The target is a GIY-YIG domain-containing protein from Treponema succinifaciens.

Target sequence: MKYFMVTAKCGHVGNNNYYKGTLFFKANNGKEAARLARERPRVKHDQKDAILSVTEINSIIFEAGRELNHKIHYYTCETVQEQRMYMAEIADNIFVEDWVSEESKKYAKKHSLRNAYNMDPAYESYKNRKYVDYYAA

Starting minibinder sequence: QSEREKLIQEFMDIMSNPGITPEDLKRAEELLDKIRKYMASSGSSSRLIYFQDFLETVIRKLKKKQ

All structures and effects on binding described here are computed predictions, presumably reasonable guesses but not measurements.

The first variant makes the binder changes M15->L and D53->G. In the starting design, M15 in helix 1 rests on target M5 and I61, and D53 in helix 3 on target L68. The pair is predicted to be neutral, and the starting design remains the parent, the best design so far. L15 keeps the methionine's partners, as expected of a similar hydrophobic side chain. G53 only grazes target L68, suggesting that the aspartate's packing contributes little.

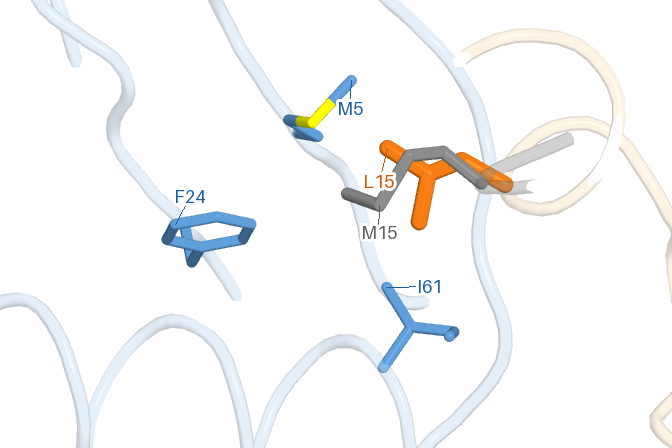
M15->L beside target M5, F24 and I61, with the old side chain in gray, the new one in orange and target residues in blue. Dashes in these pictures mark polar contacts in a single prediction; the text counts only contacts that most of the models share.

D53->L, F54->Y and K61->F all alter helix 3. D53 contacts target L68, F54 sits among target F24, I61, A64, G65 and L68, and K61 lies along target E63 and A64 while forming a salt bridge with E67. The variant is computed to be unfavorable and is dropped. It has no reliably modelled binding position, so its contacts are unknown. One possible cause is the cost of burying a tyrosine hydroxyl in a nonpolar patch.

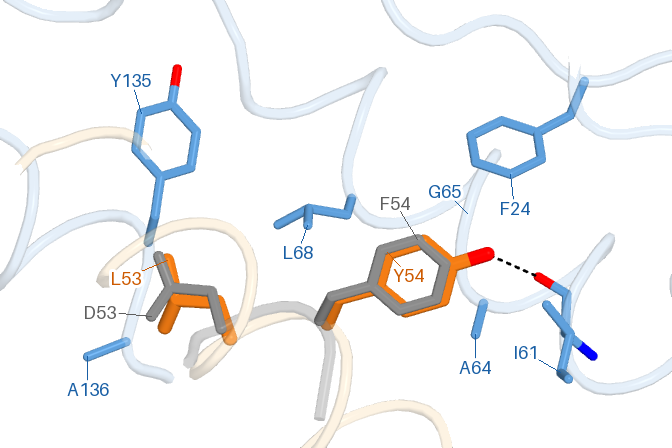
F54->Y and D53->L, with target residues including F24, I61, A64 and L68.

E56->K reverses a charge that has no stable target partner, while L62->Q replaces a leucine lying against target I60. These changes are predicted to be tolerated without benefit, so the parent stays. Q62 makes only marginal contact with target I60, and binder I20 picks up target I61, which may offset the lost hydrophobic packing.

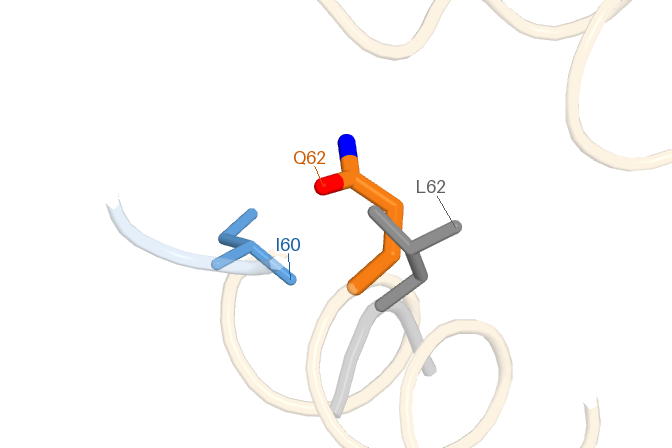
L62->Q next to target I60.

The next variant combines Q52->L, R60->S and K61->V in helix 3. Q52 makes no lasting contact, whereas R60 and K61 both form salt bridges with target E67. The computed effect is neutral, and the parent is retained. L52 and S60 do not engage the target, and V61 lies on target I60, E63 and A64. The binder shifts, losing the hydrogen bond from its Y50 to target N69 but gaining others to target N58 and N93. The salt bridges seem dispensable, at least with this rearrangement.

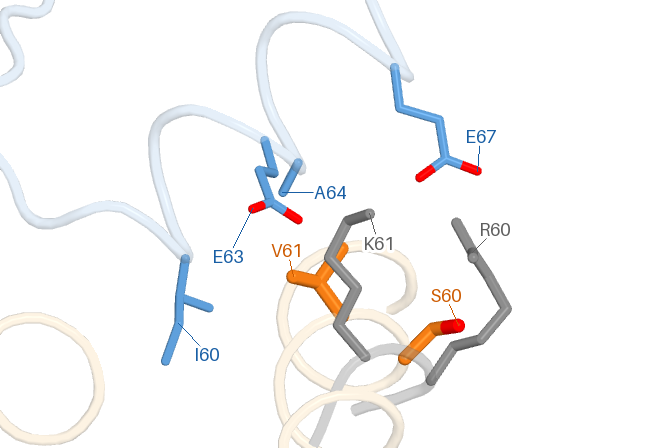
K61->V and R60->S near target I60, E63, A64 and E67, with the old binder superimposed on the new pose.

S46->N, I49->V and K61->H are tested together. S46, in the loop before helix 3, touches target E89 and hydrogen-bonds through its backbone to target D92. I49 skims target K127, R129 and V132, and K61 pairs with target E67. Predicted binding is about the same, and none is kept. N46 retains the bond to target D92 and adds one to the backbone of target A88, V49 has no stable partner, and H61 hydrogen-bonds to target E67. The binder shifts and its Y50 loses the bond to target N69, so gains and losses may cancel.

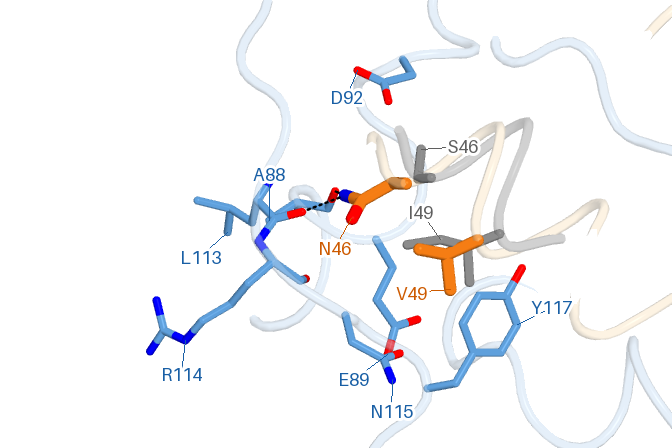
S46->N and I49->V, with target residues including A88, E89 and D92.

Another variant carries S16->A, S46->A and F54->L. S16 in helix 1 brushes target T55 and E56, S46 meets target E89 and D92, and F54 occupies the hydrophobic patch around target F24. The combination is computed to be favorable and becomes the parent. A16 remains peripheral, A46 rests on target I90 while keeping the backbone bond to D92, and L54 fits against target F24, A64 and L68. Binder Y50 and I49 also gain target T22 and K130, respectively. A smaller residue at 54 and a nonpolar one at 46 may seat helix 3 better, though no change is isolated.

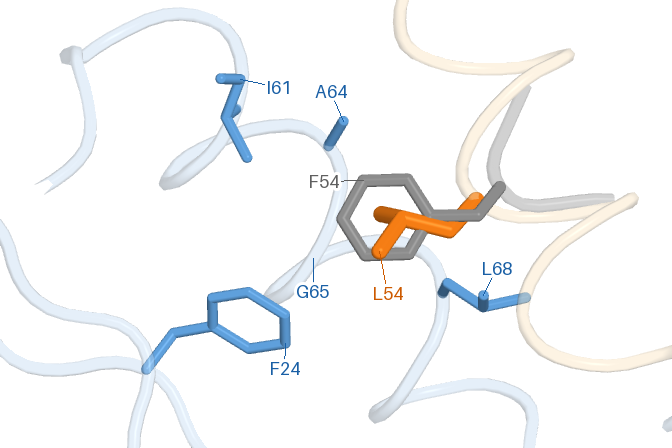
F54->L among target F24, I61, A64, G65 and L68.

On this parent, A16->V, I49->V and L62->V replace residues that respectively skim target T55 and E56, contact target K130 and Y131, and lean on target I60. The valines are predicted to be tolerated but bring no gain and are not adopted. V16 stays marginal, V49 loses its partners, and V62 still reaches target I60, although binder K61 and K65 no longer do. The lost contacts appear to matter little here.

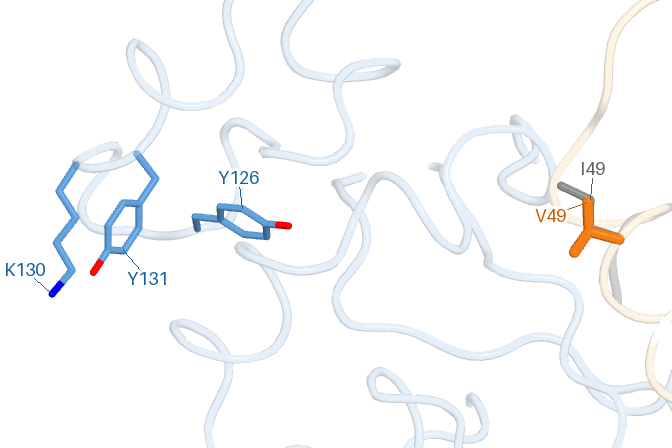
I49->V near target Y126, K130 and Y131.

S44->M and F51->L alter a loop residue just reaching target D92 and a helix 3 residue just reaching target T22. This variant is computed to be neutral, leaving the parent in place. M44 is as peripheral as the serine, L51 has no stable contact, and binder I49 loses target K130. Neither replaced side chain seems to carry much of the interface.

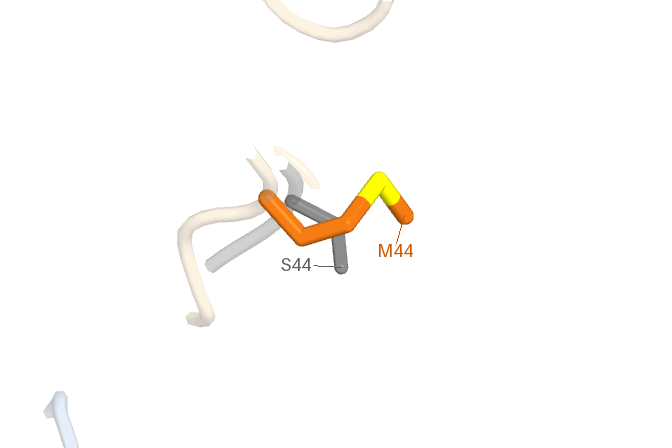
S44->M, with no target residue close enough to be drawn.

N17->S changes a helix 1 residue in glancing contact with target N58, and R60->H replaces a salt-bridge partner of target E67. No appreciable effect is predicted, and the parent stands. S17 still grazes target N58, while H60 has no lasting partner and binder I49 loses target K130. This again suggests that the R60 salt bridge is expendable.

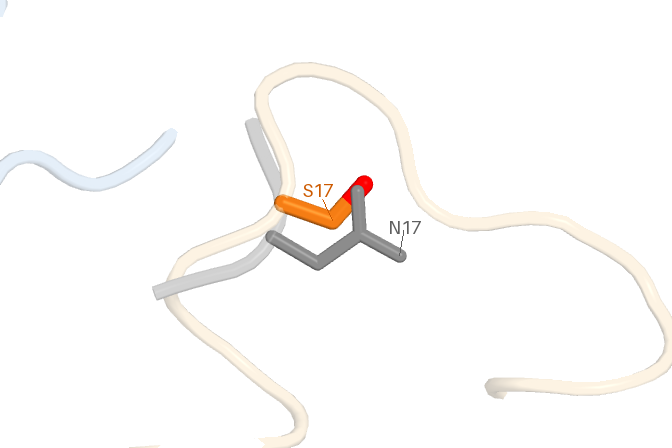
N17->S, which has no target residue near enough to show.

A46->S, I49->A and L54->Y follow. In the parent, A46 contacts target I90 and D92, I49 lies on target K130 and Y131, and L54 sits against target F24, A64 and L68. The set is predicted to be severely damaging and is discarded. The binder cannot be placed with confidence, so contacts offer no explanation. Both variants with Y54 behave this way, consistent with the patch disfavoring a large ring with a polar tip, although the other changes may contribute.

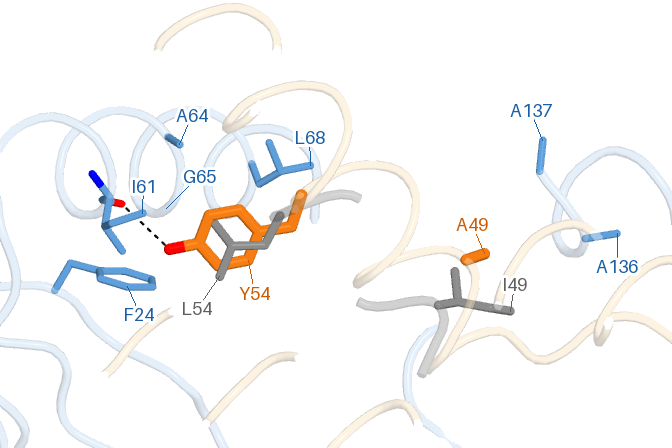
L54->Y and I49->A, with target residues including F24, I61, A64 and L68.

The next variant joins M15->L, L54->M and R60->I. M15 touches target I61, L54 touches target F24, A64 and L68, and R60 pairs with target E67. Together the changes are computed to be unfavorable, and the parent is kept. L15 spreads over target M5, I57 and I61, I60 of the binder has no stable partner, and M54 keeps target F24 and L68 but loses A64. Since M15->L and loss of R60 are tolerated in earlier variants, the likeliest cause is that flexible methionine fills the patch less well than branched leucine.

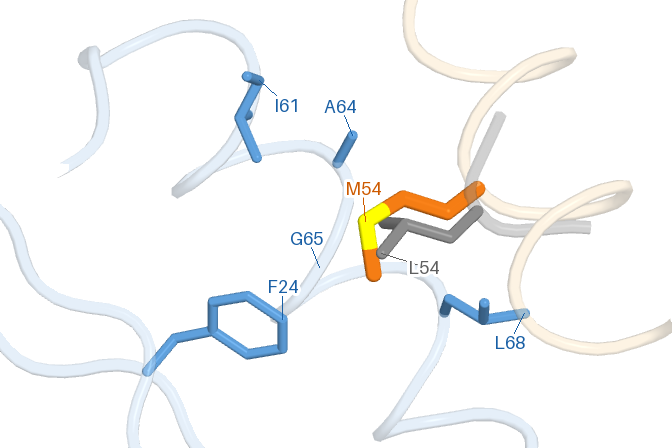
L54->M among target F24, I61, A64, G65 and L68.

R47->K is combined with R60->S and L62->F. Loop residue R47 lies against target N93 and close to the like charge of target K20, R60 pairs with target E67, and L62 rests on target I60. This variant is predicted to be damaging and is not retained. K47 and S60 lack stable contacts, and F62 only skims target I60, which loses binder K65 and gains binder I20. The bulky ring may fit poorly there, but lost contacts at 47 and elsewhere could also matter.

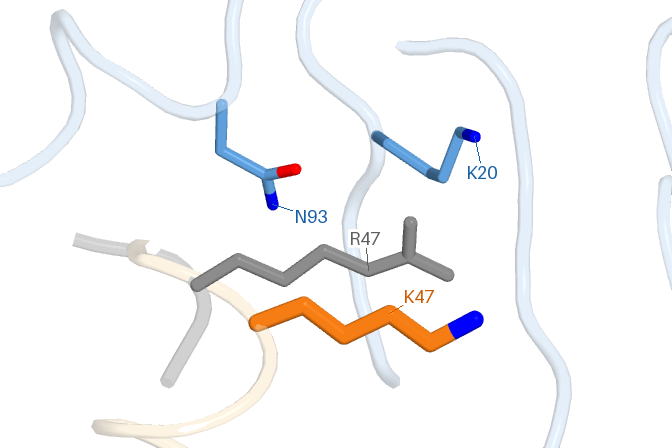
R47->K near target K20 and N93.

M39->L alters a helix 2 residue with no steady partner, and R47->E reverses the charge beside target K20 and N93. The pair is predicted to be advantageous and becomes the parent. L39 stays out of contact, while E47 forms a salt bridge with target K20. Turning a repulsion into an attraction is the probable reason, although an effect of L39 within the binder cannot be excluded.

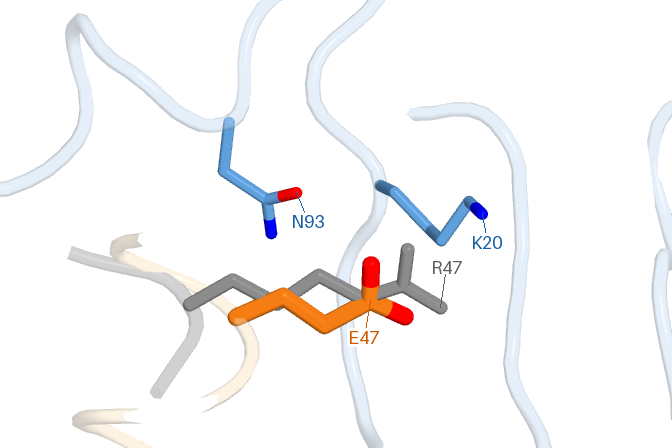
R47->E near target K20 and N93.

S45->T and I49->V change a loop residue and a helix 3 residue, neither steadily touching the target in this parent. The variant is computed to be favorable, and both changes are carried forward. T45 and V49 merely brush target D92. Nearby, binder A46 trades packing on target D92 for F95, and binder E47 settles against target K20 and gains a backbone hydrogen bond to target N93. The benefit may therefore be indirect, through a better seated loop. I49->V also occurs in earlier neutral variants, so T45 or the new context may be needed.

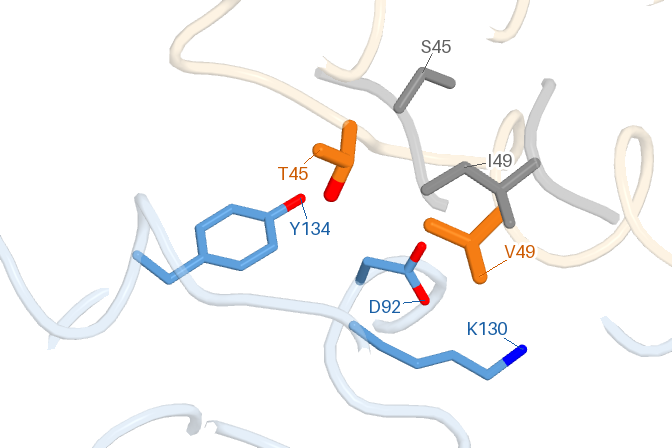
I49->V and S45->T, with target D92, K130 and Y134.

P18->Q, Y50->Q and D53->F come next. Loop residue P18 hydrogen-bonds through its backbone to target N58. Y50 lies across target T22, L68 and I72 and hydrogen-bonds to N69, while D53 touches target L68 and pairs with target K130. The result is computed to be strongly unfavorable, and the parent stays. Q18 meets target I57 and F53 meets target L68 and Y135, but Q50 only grazes target Y19, and binder A46 and E47 lose their recently gained contacts. Loss of the tyrosine, which supplies both broad packing and a hydrogen bond, is a plausible main cause.

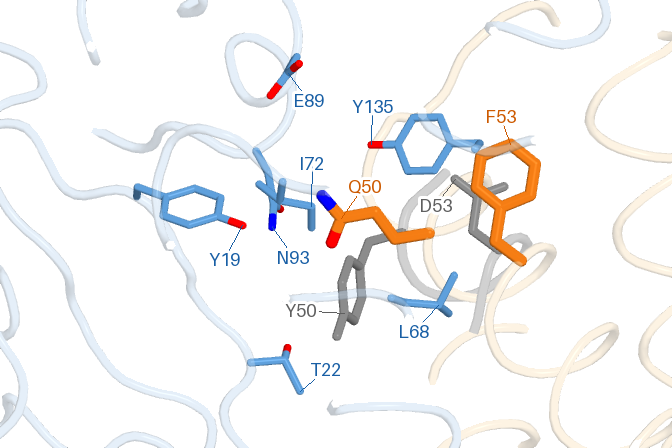
Y50->Q and D53->F, with target residues including Y19, T22, L68, I72 and Y135.

Another variant brings together P18->G, S44->P and K65->R. P18 makes the backbone bond to target N58, S44 has no stable partner, and K65, near the end of helix 3, rests on target I60. These changes are predicted to be advantageous and define the new parent. G18 and R65 preserve the old contacts, P44 lightly touches target D92, and binder E47 loses its packing against target N93. The contacts do not explain the gain, though proline might stiffen the loop in a useful shape.

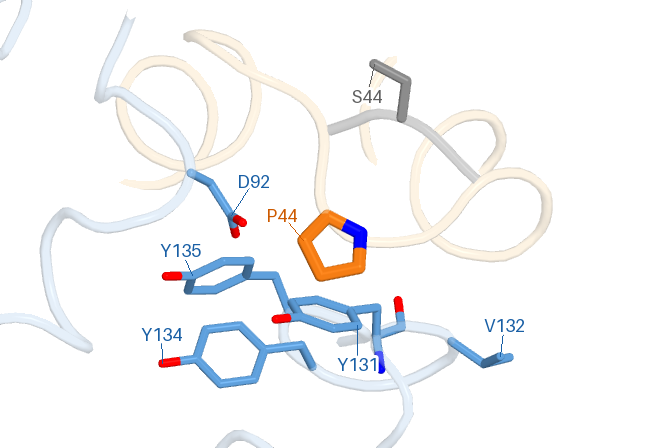
S44->P near target D92, Y131, V132, Y134 and Y135, with the old binder superimposed on the new pose.

A46->S, Q52->R and K61->L are then applied. A46 sits against target F95, Q52 has no lasting contact, and K61 runs along target I60, E63 and A64 and pairs with E67. The combination is predicted to be highly damaging and is rejected. S46 leaves target F95 for D92 and N93, hydrogen-bonding to the latter's backbone, while binder E47 loses its own bond to target N93. R52 stays unengaged, and L61 keeps only target E63 and A64. Because other replacements of K61 are tolerated earlier, a polar serine rearranging the loop is a likely contributor.

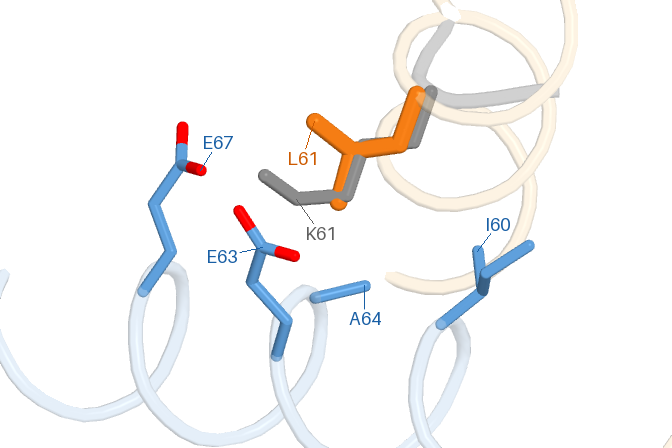
K61->L beside target I60, E63, A64 and E67.

A16->Q and Q52->S replace a residue that skims target T55 and E56 and one with no stable partner. The variant is computed to be neutral, so the parent is unchanged. Q16 lies against target T55, and S52 remains unengaged. Binder R36 and V49 gain target Y134 and Y131, respectively, and binder D53 pairs with target K130, but these additions apparently contribute little.

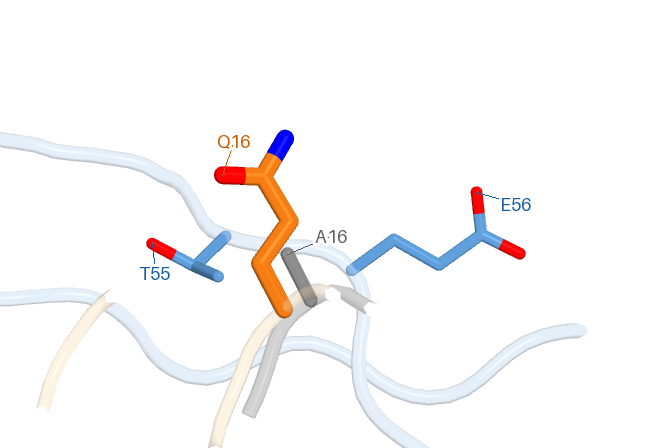
A16->Q beside target T55 and E56.

The best design overall is this parent, which carries S16->A, P18->G, M39->L, S44->P, S45->T, S46->A, R47->E, I49->V, F54->L and K65->R. It is computed to be far more favorable than the starting design, and its interface is modelled with confidence.

Final minibinder sequence: QSEREKLIQEFMDIMANGGITPEDLKRAEELLDKIRKYLASSGPTAELVYFQDLLETVIRKLKKRQ

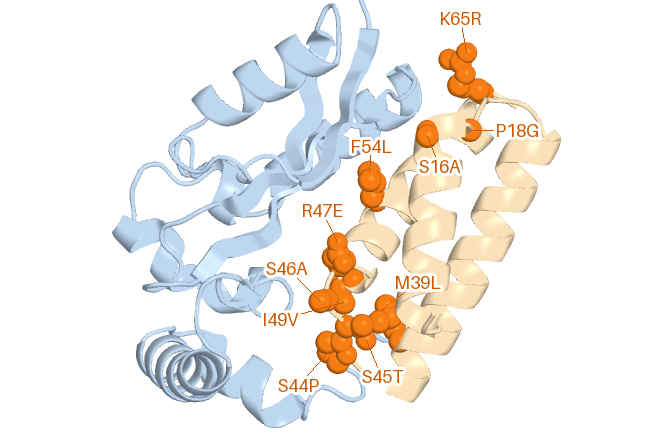
The whole final complex, with the target in pale blue, the binder in pale orange and side chains that differ from the start as orange spheres.

The predictions favor a binder that lays a hydrophobic helical face along the target helix spanning I60 to N69. At its center, they favor leucine at binder position 54, against target F24, A64 and L68, and tyrosine at 50, covering target T22, L68 and I72 and hydrogen-bonding to N69. In the preceding loop, they favor a small nonpolar residue at 46 against target F95 and an acidic one at 47 opposite target K20. Binder M12, M15, I20, T57, V58, K61, L62 and R65 extend the packing over target M5, I60, I61 and A64, and the backbone at 18 bonds to target N58. Salt bridges to target E67 and contacts near target K130 appear less important.

The predictions argue against tyrosine or methionine at binder position 54, loss of the ring at 50, a return to serine at 46, a positive charge at 47 and possibly a bulky aromatic at 62. Each of these preferences is inferred from variants carrying more than one change.